# Comparing antibody variants against a glutaredoxin domain-containing protein

The target is a glutaredoxin domain-containing protein: MAKVIMYTTVTCPFCKMQKDYLNSKNIQFSEILVDENPDEAQKMIEISGQMGVPFTIITKDNGLQENILGFDKARIDAALGLANSE

The starting antibody Fv, numbered sequentially along each chain: VH: QVQLVQSGAEVKKPGSSVKVSCKASGYTFKNSWIEWVRQAPGQGLEWMGIIFPLRGNTDYNQRFKGRVTITADESTSTAYMELSSLRSEDTAVYYCARAKVIGPPDDDLWGQGTLVTVSS VL: DIVMTQTPLSLSVTPGQPASISCRSSQSLLDDNGHLILHWYLQKPGQSPQLLIYEASNRASGVPDRFSGSGSGTDFTLKISRVEAEDVGVYYCMQLLETPYTFGQGTKLEIK

Here is the predicted structure of the unmutated complex.
Amino acid sequence: MAKVIMYTTVTCPFCKMQKDYLNSKNIQFSEILVDENPDEAQKMIEISGQMGVPFTIITKDNGLQENILGFDKARIDAALGLANSE
Amino acid sequence: QVQLVQSGAEVKKPGSSVKVSCKASGYTFKNSWIEWVRQAPGQGLEWMGIIFPLRGNTDYNQRFKGRVTITADESTSTAYMELSSLRSEDTAVYYCARAKVIGPPDDDLWGQGTLVTVSS
Amino acid sequence: DIVMTQTPLSLSVTPGQPASISCRSSQSLLDDNGHLILHWYLQKPGQSPQLLIYEASNRASGVPDRFSGSGSGTDFTLKISRVEAEDVGVYYCMQLLETPYTFGQGTKLEIK
């Protein structure tokens, strides 16, 4: 099962959209609020090279990692192997 | 210093379009959201939409369906809001605003506002 | 869309006296993490809006401690323990739980 970690802020609209999407597909995820966690904000910046949210790390069952900046539905679907639902 | 500076006041005729600019300085433009809010004379605030400049993602208030376009140009650190098919009720002050992304959301940054007057 | 309703729409207060402004939302503003996604803004005459309170109860940077916010679910209150002349302007609540973000109608505060 893929592990999904999402860096967000409390009032991020695109984070809200992405969370709603993942919930609609019954995908479990961990959320890290960078506006409340300066050490986690620094980790996000080190990993992604930037300060924007949402930033999503998907670790697949084989250990491969996809780092996704913004709500990029196509990349999320591909990383999670989501069937096109129509 | 960290600031948002908007383009100057405009007088427009009904049926035309207006494009308001919002130039950011003193922070990394692509890493923050820019929101647009308007205020008709003597009236309250109305949210128009938002852009994430890094990806170009937008979300619009459907009240403006098809009439508002928000864009960003990272090379000039400038966001734009274009409102088409102008009507007299579009007369308002238009604001851009940025929310701080990292840390608590304890300070806002607002542009000075741009008065757009729509009259025949 | 989430409708935000403010009361009163106008308030006239003697300096040094308390003031209270109410804001109601048409649905709960509680997010998945237990935050109330409601902000309060002050727009002083001739100025852009400025943030006073974020997430229902937290004072923004530089905001005096005579301002406080509270609320739960759908009912929110901004209180000023002792009104001063510099507090004149229009107060807005704003929900940021989901787009389109929406404001209350505003409450004009005047000194009598």
């Amino acid at each position: 099962m893929a592990k999904v970690i999402m860096y967000t802020t409390v009032t991020c609209p695109f984070c809200k959209m992405q969370k709603d999407y993942l919930n609609s597909k019954n995908i479990q995820f961990s959320e890290i609020l960078v506006d409340e966690n300066p050490d986690e904000a620094q980790k996000m910046i080190e990993i992604s090279g930037q300060m924007g949210v949402p930033f999503t790390i998907i670790t697949k069952d084989n250990g491969l990692q996809e780092n996704i900046l913004g709500f990029d539905k196509a990349r999320i679907d591909a990383a999670l192997g989501l069937a096109n639902s129509e | 210093q960290v600031q948002l500076v908007q383009s100057g006041a405009e007088v427009k005729k009904p049926g035309s379009s207006v494009k308001v600019s919002c130039k950011a300085s003193g922070y990394t433009f692509k890493n923050s959201w820019i929101e647009w809010v308007r205020q008709a004379p003597g009236q309250g605030l109305e949210w128009m939409g938002i852009i994430f400049p890094l990806r170009g993602n937008t979300d619009y208030n459907q009240r403006f369906k098809g009439r508002v376009t928000i864009t960003a140009d990272e090379s000039t650190s400038t966001a734009y809001m274009e409102l088409s098919s102008l009507r007299s009720e579009d007369t308002a002050v238009y604001y851009c605003a940025r929310a701080k992304v990292i840390g608590p959301p304890d300070d806002d940054l607002w542009g000075q506002g741009t008065l757009v007057t729509v009259s025949s | 869309d989430i409708v935000m309703t403010q009361t009163p729409l106008s308030l006239s207060v003697t300096p040094g006296q308390p003031a209270s402004i109410s804001c109601r939302s048409s649905q709960s503003l509680l997010d998945d993490n237990g935050h109330l996604i409601l902000h309060w803004y002050l727009q002083k005459p001739g100025q852009s809006p400025q943030l006073l309170i974020y997430e229902a109860s937290n004072r923004a940077s530089g905001v005096p401690d005579r301002f406080s916010g509270s609320g739960s679910g759908t009912d929110f209150t901004l209180k000023i323990s002792r009104v001063e002349a510099e507090d004149v302007g229009v107060y807005y609540c704003m929900q940021l739980l989901e787009t389109p973000y929406t404001f209350g109608q505003g409450t004009k505060l005047e000194i009598k």

All structures and outcomes here come from computation, with no experimental measurement.

## Step 1: Heavy-chain p.Arg55Val

Heavy-chain Arg55, in CDR-H2, rests against target Leu69 and forms a salt bridge with Asp72. With valine in its place, the design ranks far higher and becomes the running best.

Val55 gives up the salt bridge but touches target Leu69 and Gly70, while heavy-chain Asn57 gains contact with target Phe71. A compact nonpolar side chain probably lets the loop settle more closely here.

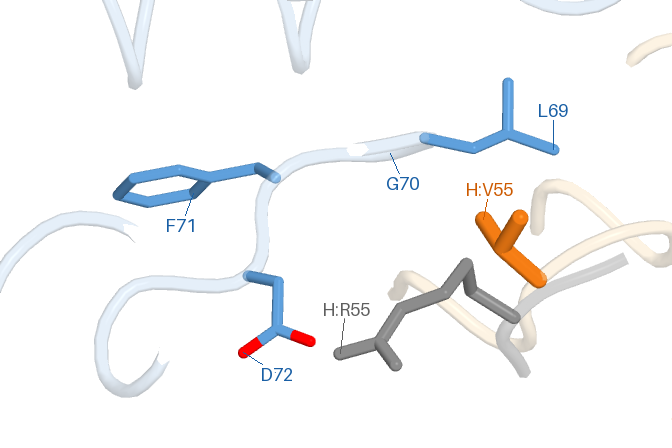
Heavy-chain p.Arg55Val, with the old side chain gray, the new one orange, and target Leu69, Gly70, Phe71 and Asp72 blue. Each close-up shows one of several predicted models, with close polar atoms joined by dashes; the text goes by what most predictions agree on, which may be fewer bonds.

## Step 2: Heavy-chain p.Leu54Ser

Neighboring heavy-chain Leu54 lies against target Gln50 and Leu69. Serine is inferior by the score, so leucine stays.

Ser54 only grazes both residues. It is probably too short and polar to supply leucine's packing.

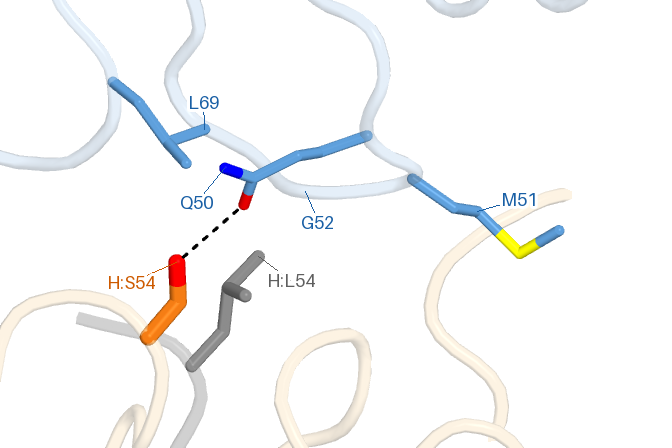
Heavy-chain p.Leu54Ser beside target Gln50 and Leu69.

## Step 3: Light-chain p.Ile37Leu

Light-chain Ile37, in CDR-L1, makes only glancing contact with target Val10 and Thr11. The modelled interface improves with leucine, which is carried forward.

Leu37 touches that pair just as lightly, and light-chain Glu55 loses its packing against target Val10. These contacts do not explain the gain.

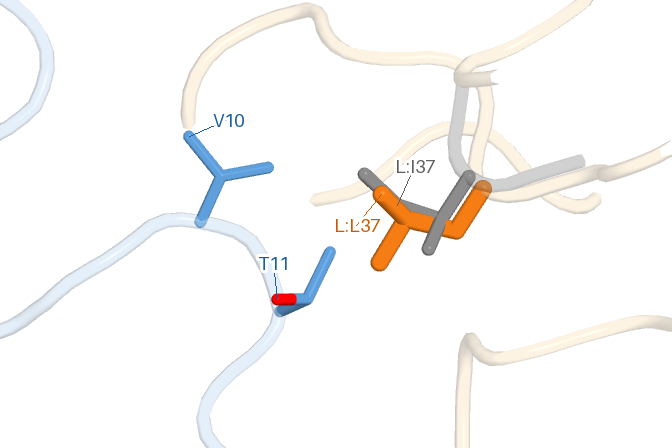
Light-chain p.Ile37Leu near target Val10 and Thr11.

## Step 4: Heavy-chain p.Asn31Leu/p.Pro105Asn

Heavy-chain Asn31, in CDR-H1, sits against target Met51, while Pro105 of CDR-H3 brushes target Thr11. The pair is predicted to be very harmful and is dropped.

Leu31 meets target Gln50 instead, and Asn105 has no stable partner. Heavy-chain Leu54 loses Gln50, and heavy-chain Val101 loses its backbone hydrogen bond to target Thr9. The loops may have shifted, though either replacement could be responsible.

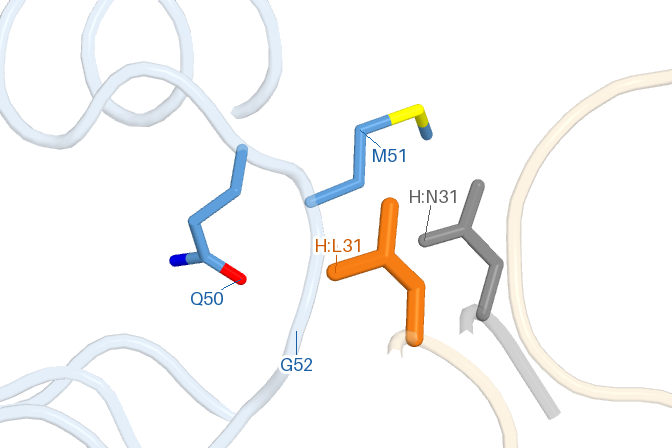
Heavy-chain p.Asn31Leu with target Gln50, Met51 and Gly52.

## Step 5: Light-chain p.Asn33Arg/p.Tyr101Leu

Light-chain Asn33, in CDR-L1, hydrogen-bonds to target Glu31 and touches target Leu33. Tyr101 of CDR-L3 skims target Thr11 and Pro13. The variant ranks lower and is set aside.

Arg33 keeps the Leu33 contact and forms a salt bridge with Glu31, but Leu101 makes no lasting contact. The heavy-chain hydrogen bond to target Thr9 also goes. The new charge pair may not repay these losses.

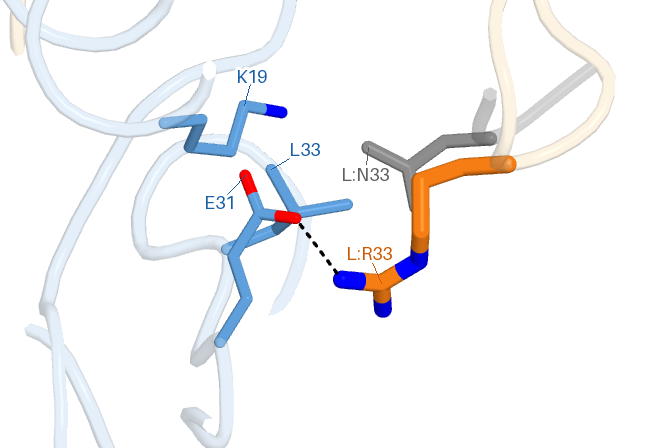
Light-chain p.Asn33Arg with target Lys19, Glu31 and Leu33.

## Step 6: Heavy-chain p.Leu54Gly/p.Val101Ile

Heavy-chain Leu54 contacts target Gln50 and Leu69, and Val101 of CDR-H3 bonds through its backbone to target Thr9. The modelled interface deteriorates, and neither replacement is kept.

Ile101 retains the hydrogen bond and adds packing against target Gly52 and Val53, but Gly54 has no dependable contact. Removing the leucine side chain probably costs more than isoleucine adds.

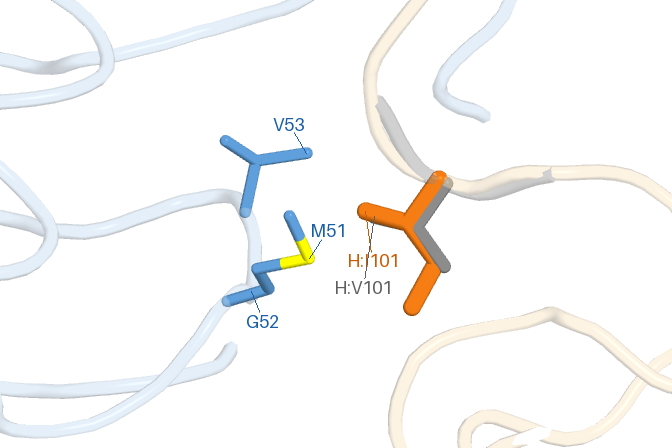
Heavy-chain p.Val101Ile beside target Met51, Gly52 and Val53.

## Step 7: Heavy-chain p.Phe52Asp/p.Pro105Val

Heavy-chain Phe52, in CDR-H2, leans on target Phe14 and Gly52, while heavy-chain Pro105 just reaches target Thr11. The combination is superior by the score and becomes the running best.

Asp52 still touches Phe14, and Val105 has no consistent target contact. Heavy-chain Val101 trades its bond to target Thr9 for packing against Gly52, and heavy-chain Ile102 gains target Val34. Removing either the bulky ring or the rigid proline might let CDR-H3 reposition, but their contributions cannot be separated.

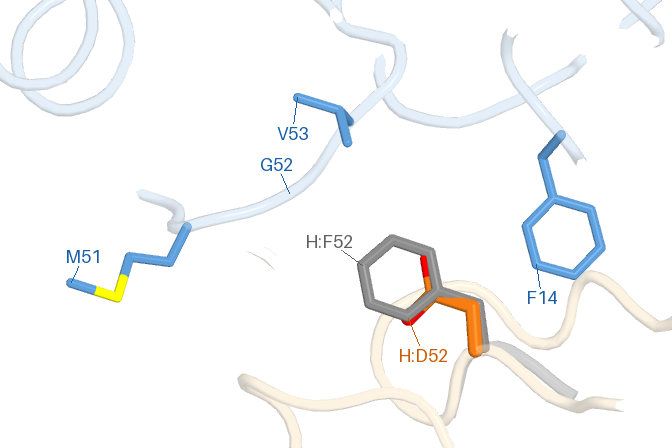
Heavy-chain p.Phe52Asp with target Phe14, Gly52 and Val53.

## Step 8: Light-chain p.Glu55Trp

Light-chain Glu55, in CDR-L2, hardly reaches target Val10. Tryptophan ranks about the same, leaving the running best unchanged.

Trp55 lies against target Val10 and Thr11. The added packing brings no clear benefit, for reasons the contacts do not reveal.

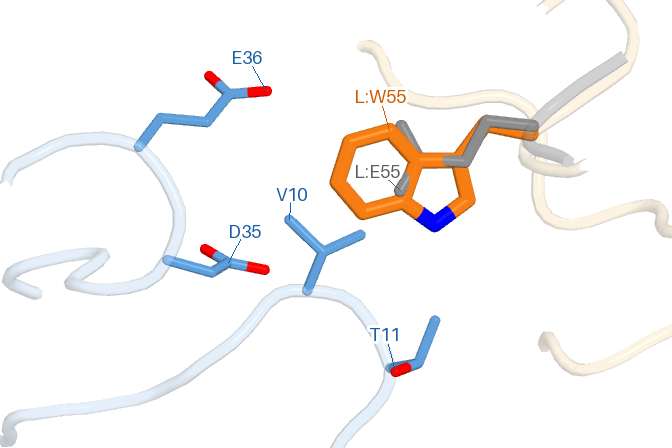
Light-chain p.Glu55Trp near target Val10, Thr11, Asp35 and Glu36.

## Step 9: Heavy-chain p.Leu54Ser

Serine now replaces heavy-chain Leu54 in the updated running best, where leucine still meets target Gln50 and Leu69. The variant ranks far lower and is discarded.

Ser54 retains only a faint contact with Gln50. As in step 2, lost packing is the likely cause.

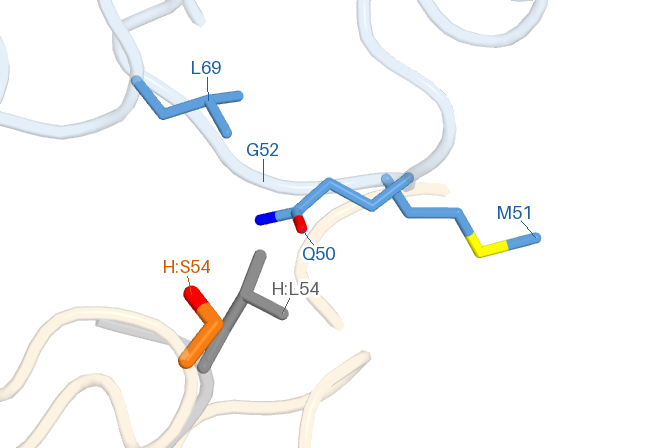
Heavy-chain p.Leu54Ser with target Gln50, Met51, Gly52 and Leu69.

## Step 10: Heavy-chain p.Leu54Ala/light-chain p.His35Asp

Heavy-chain Leu54 touches target Gln50 and Leu69. Light-chain His35, in CDR-L1, rests on target Val10 and hydrogen-bonds to Glu36. The modelled interface deteriorates sharply, so both residues stay as they were.

Ala54 merely grazes Gln50. Asp35 loses both histidine contacts and puts a negative charge near Glu36. Lost packing and charge repulsion may both contribute.

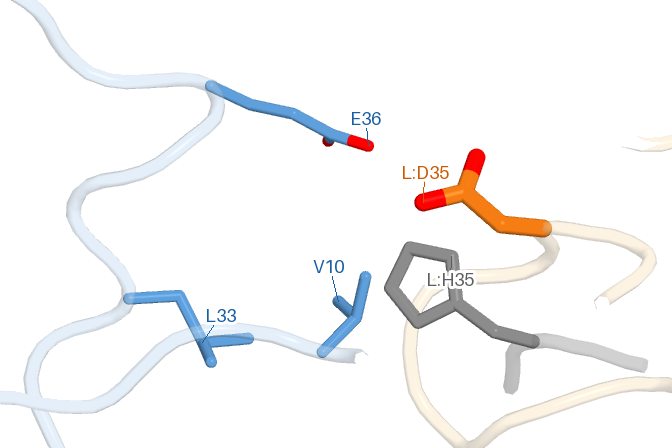
Light-chain p.His35Asp beside target Val10, Leu33 and Glu36.

## Step 11: Heavy-chain p.Leu54Val/light-chain p.Asp31Gln

Heavy-chain Leu54 spans target Gln50 and Leu69, whereas light-chain Asp31, in CDR-L1, only brushes target Val10. This pair is far inferior by the score and is not retained.

Gln31 gains a hydrogen bond to the Val10 backbone. However, Val54 scarcely reaches leucine's partners, and heavy-chain Val55 loses Leu69. Length may matter alongside hydrophobicity at position 54, although valine is not tested alone.

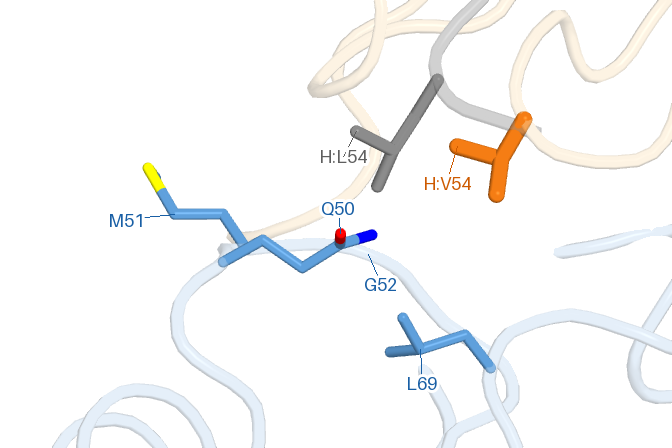
Heavy-chain p.Leu54Val near target Gln50 and Leu69.

## Step 12: Light-chain p.Asp31Tyr/p.His35Asn

Light-chain Asp31 skims target Val10, while light-chain His35 sits against Val10 and bonds to target Glu36. Together the replacements are predicted to be harmless, with no clear gain, and the running best stands.

Asn35 keeps only faint contacts, but Tyr31 meets target Val10 and Leu33 and hydrogen-bonds to Lys19. Light-chain Asn33 takes up a bond to Glu36, and light-chain Leu37 settles against target Val10 and Thr11. These neighbors seem to compensate for the missing histidine.

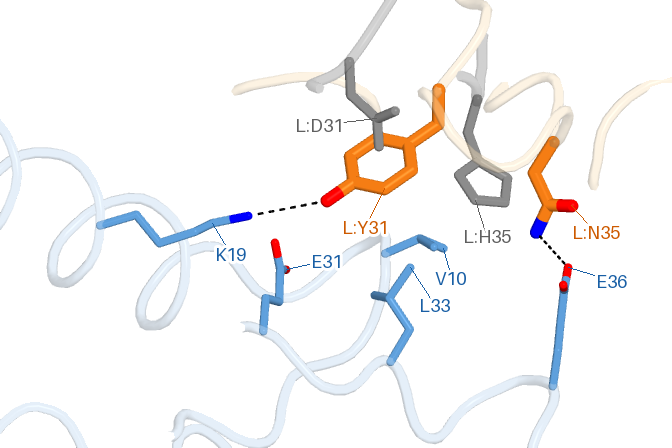
Light-chain p.Asp31Tyr/p.His35Asn with target Val10, Lys19, Leu33 and Glu36.

## Step 13: Heavy-chain p.Asn57Asp/light-chain p.Glu98Gln

Heavy-chain Asn57, in CDR-H2, touches target Phe14 and Phe71 and hydrogen-bonds to the Phe71 backbone. Light-chain Glu98, in CDR-L3, lies against target Lys16. The variant is roughly level by the score and is not adopted.

Asp57 keeps Phe14 and the hydrogen bond, and Gln98 keeps Lys16. Similar shapes probably preserve enough of the fit, despite lost packing against Phe71 and between heavy-chain Val55 and target Gly70.

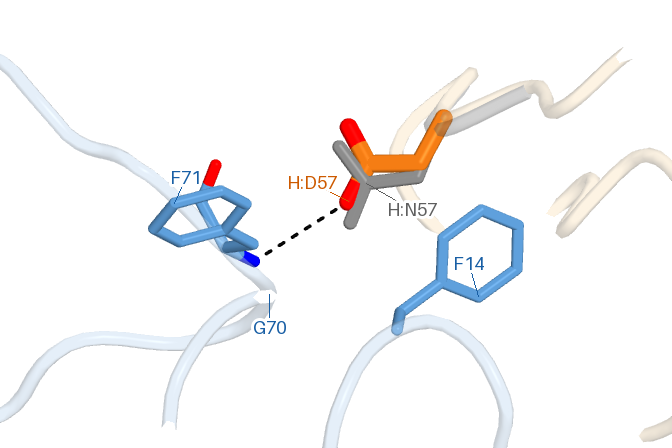
Heavy-chain p.Asn57Asp beside target Phe14, Gly70 and Phe71.

## Step 14: Heavy-chain p.Ile50Gln/p.Val55Leu

Heavy-chain Ile50, in CDR-H2, meets Pro13 and Phe14 on a target helix, and heavy-chain Val55 contacts target Leu69 and Gly70. The design ranks much lower and is dropped.

Gln50 keeps both partners but brings a polar amide to a nonpolar patch. Leu55 loses Leu69, and heavy-chain Asn57 loses its bond to target Phe71. The polarity, the extra bulk at position 55, or both could account for the decline.

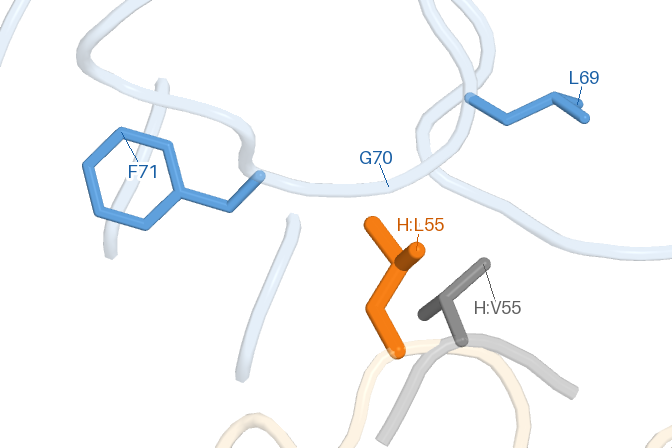
Heavy-chain p.Val55Leu with target Leu69, Gly70 and Phe71.

## Step 15: Heavy-chain p.Asn57Asp

Heavy-chain Asn57, the partner of target Phe14 and Phe71, now changes alone. The modelled interface is about as good as before, and asparagine stays.

The contacts around Asp57 shift as in step 13. Both side chains can accept a hydrogen bond from the Phe71 backbone, which may explain the tolerance.

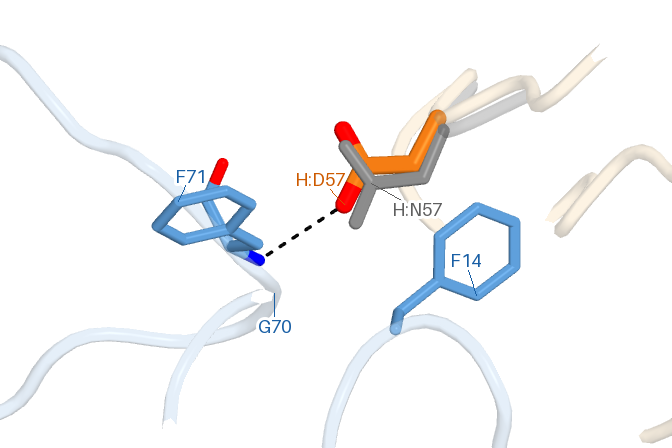
Heavy-chain p.Asn57Asp near target Phe14, Gly70 and Phe71.

## Step 16: Heavy-chain p.Ile102Phe

Heavy-chain Ile102, in CDR-H3, nestles against target Val34 and Met51. Phenylalanine is predicted to be neutral and is not carried forward.

The ring keeps both contacts and adds target Met44 and Ile45. This hydrophobic patch appears to have room for a larger residue without needing one.

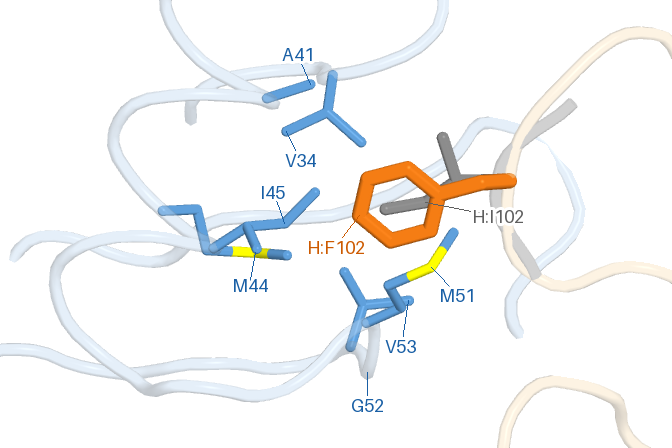
Heavy-chain p.Ile102Phe among target Val34, Met44, Ile45 and Met51.

## What the predictions favor

The best design overall comes from step 7 and ranks far higher than the start. It combines heavy-chain p.Phe52Asp/p.Arg55Val/p.Pro105Val with light-chain p.Ile37Leu, and its interface is predicted with confidence.

Its sequence: VH: QVQLVQSGAEVKKPGSSVKVSCKASGYTFKNSWIEWVRQAPGQGLEWMGIIDPLVGNTDYNQRFKGRVTITADESTSTAYMELSSLRSEDTAVYYCARAKVIGPVDDDLWGQGTLVTVSS VL: DIVMTQTPLSLSVTPGQPASISCRSSQSLLDDNGHLLLHWYLQKPGQSPQLLIYEASNRASGVPDRFSGSGSGTDFTLKISRVEAEDVGVYYCMQLLETPYTFGQGTKLEIK

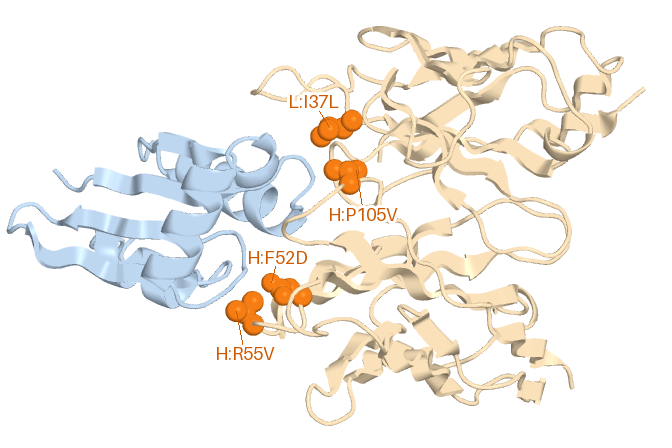
The final complex, with the target pale blue, the antibody pale orange, and side chains that differ from the start as orange spheres.

The predictions favor well-fitted nonpolar packing, mostly from the heavy chain. Heavy-chain Trp33 and Ile50 cover target Pro13 and Phe14, while heavy-chain Leu54 and Val55 cover target Gln50, Leu69 and Gly70. Every variant lacking Leu54 ranks lower, and compact valine far outranks arginine at position 55.

Heavy-chain position 57 accommodates asparagine or aspartate as a hydrogen-bond partner for target Phe71, and heavy-chain position 102 accepts isoleucine or phenylalanine against target Val34 and Met51. Light-chain His35 engages target Val10 and Glu36, a role its neighbors appear able to share. Heavy-chain Asp52 and Val105 are favored as a pair, and light-chain Leu37 without an evident contact explanation.

The models argue against shortening heavy-chain Leu54. More tentatively, since these replacements come only in pairs, they also disfavor an acid near target Glu36 and a polar residue at heavy-chain position 50. An extra salt bridge or a larger ring does not by itself ensure better predicted binding.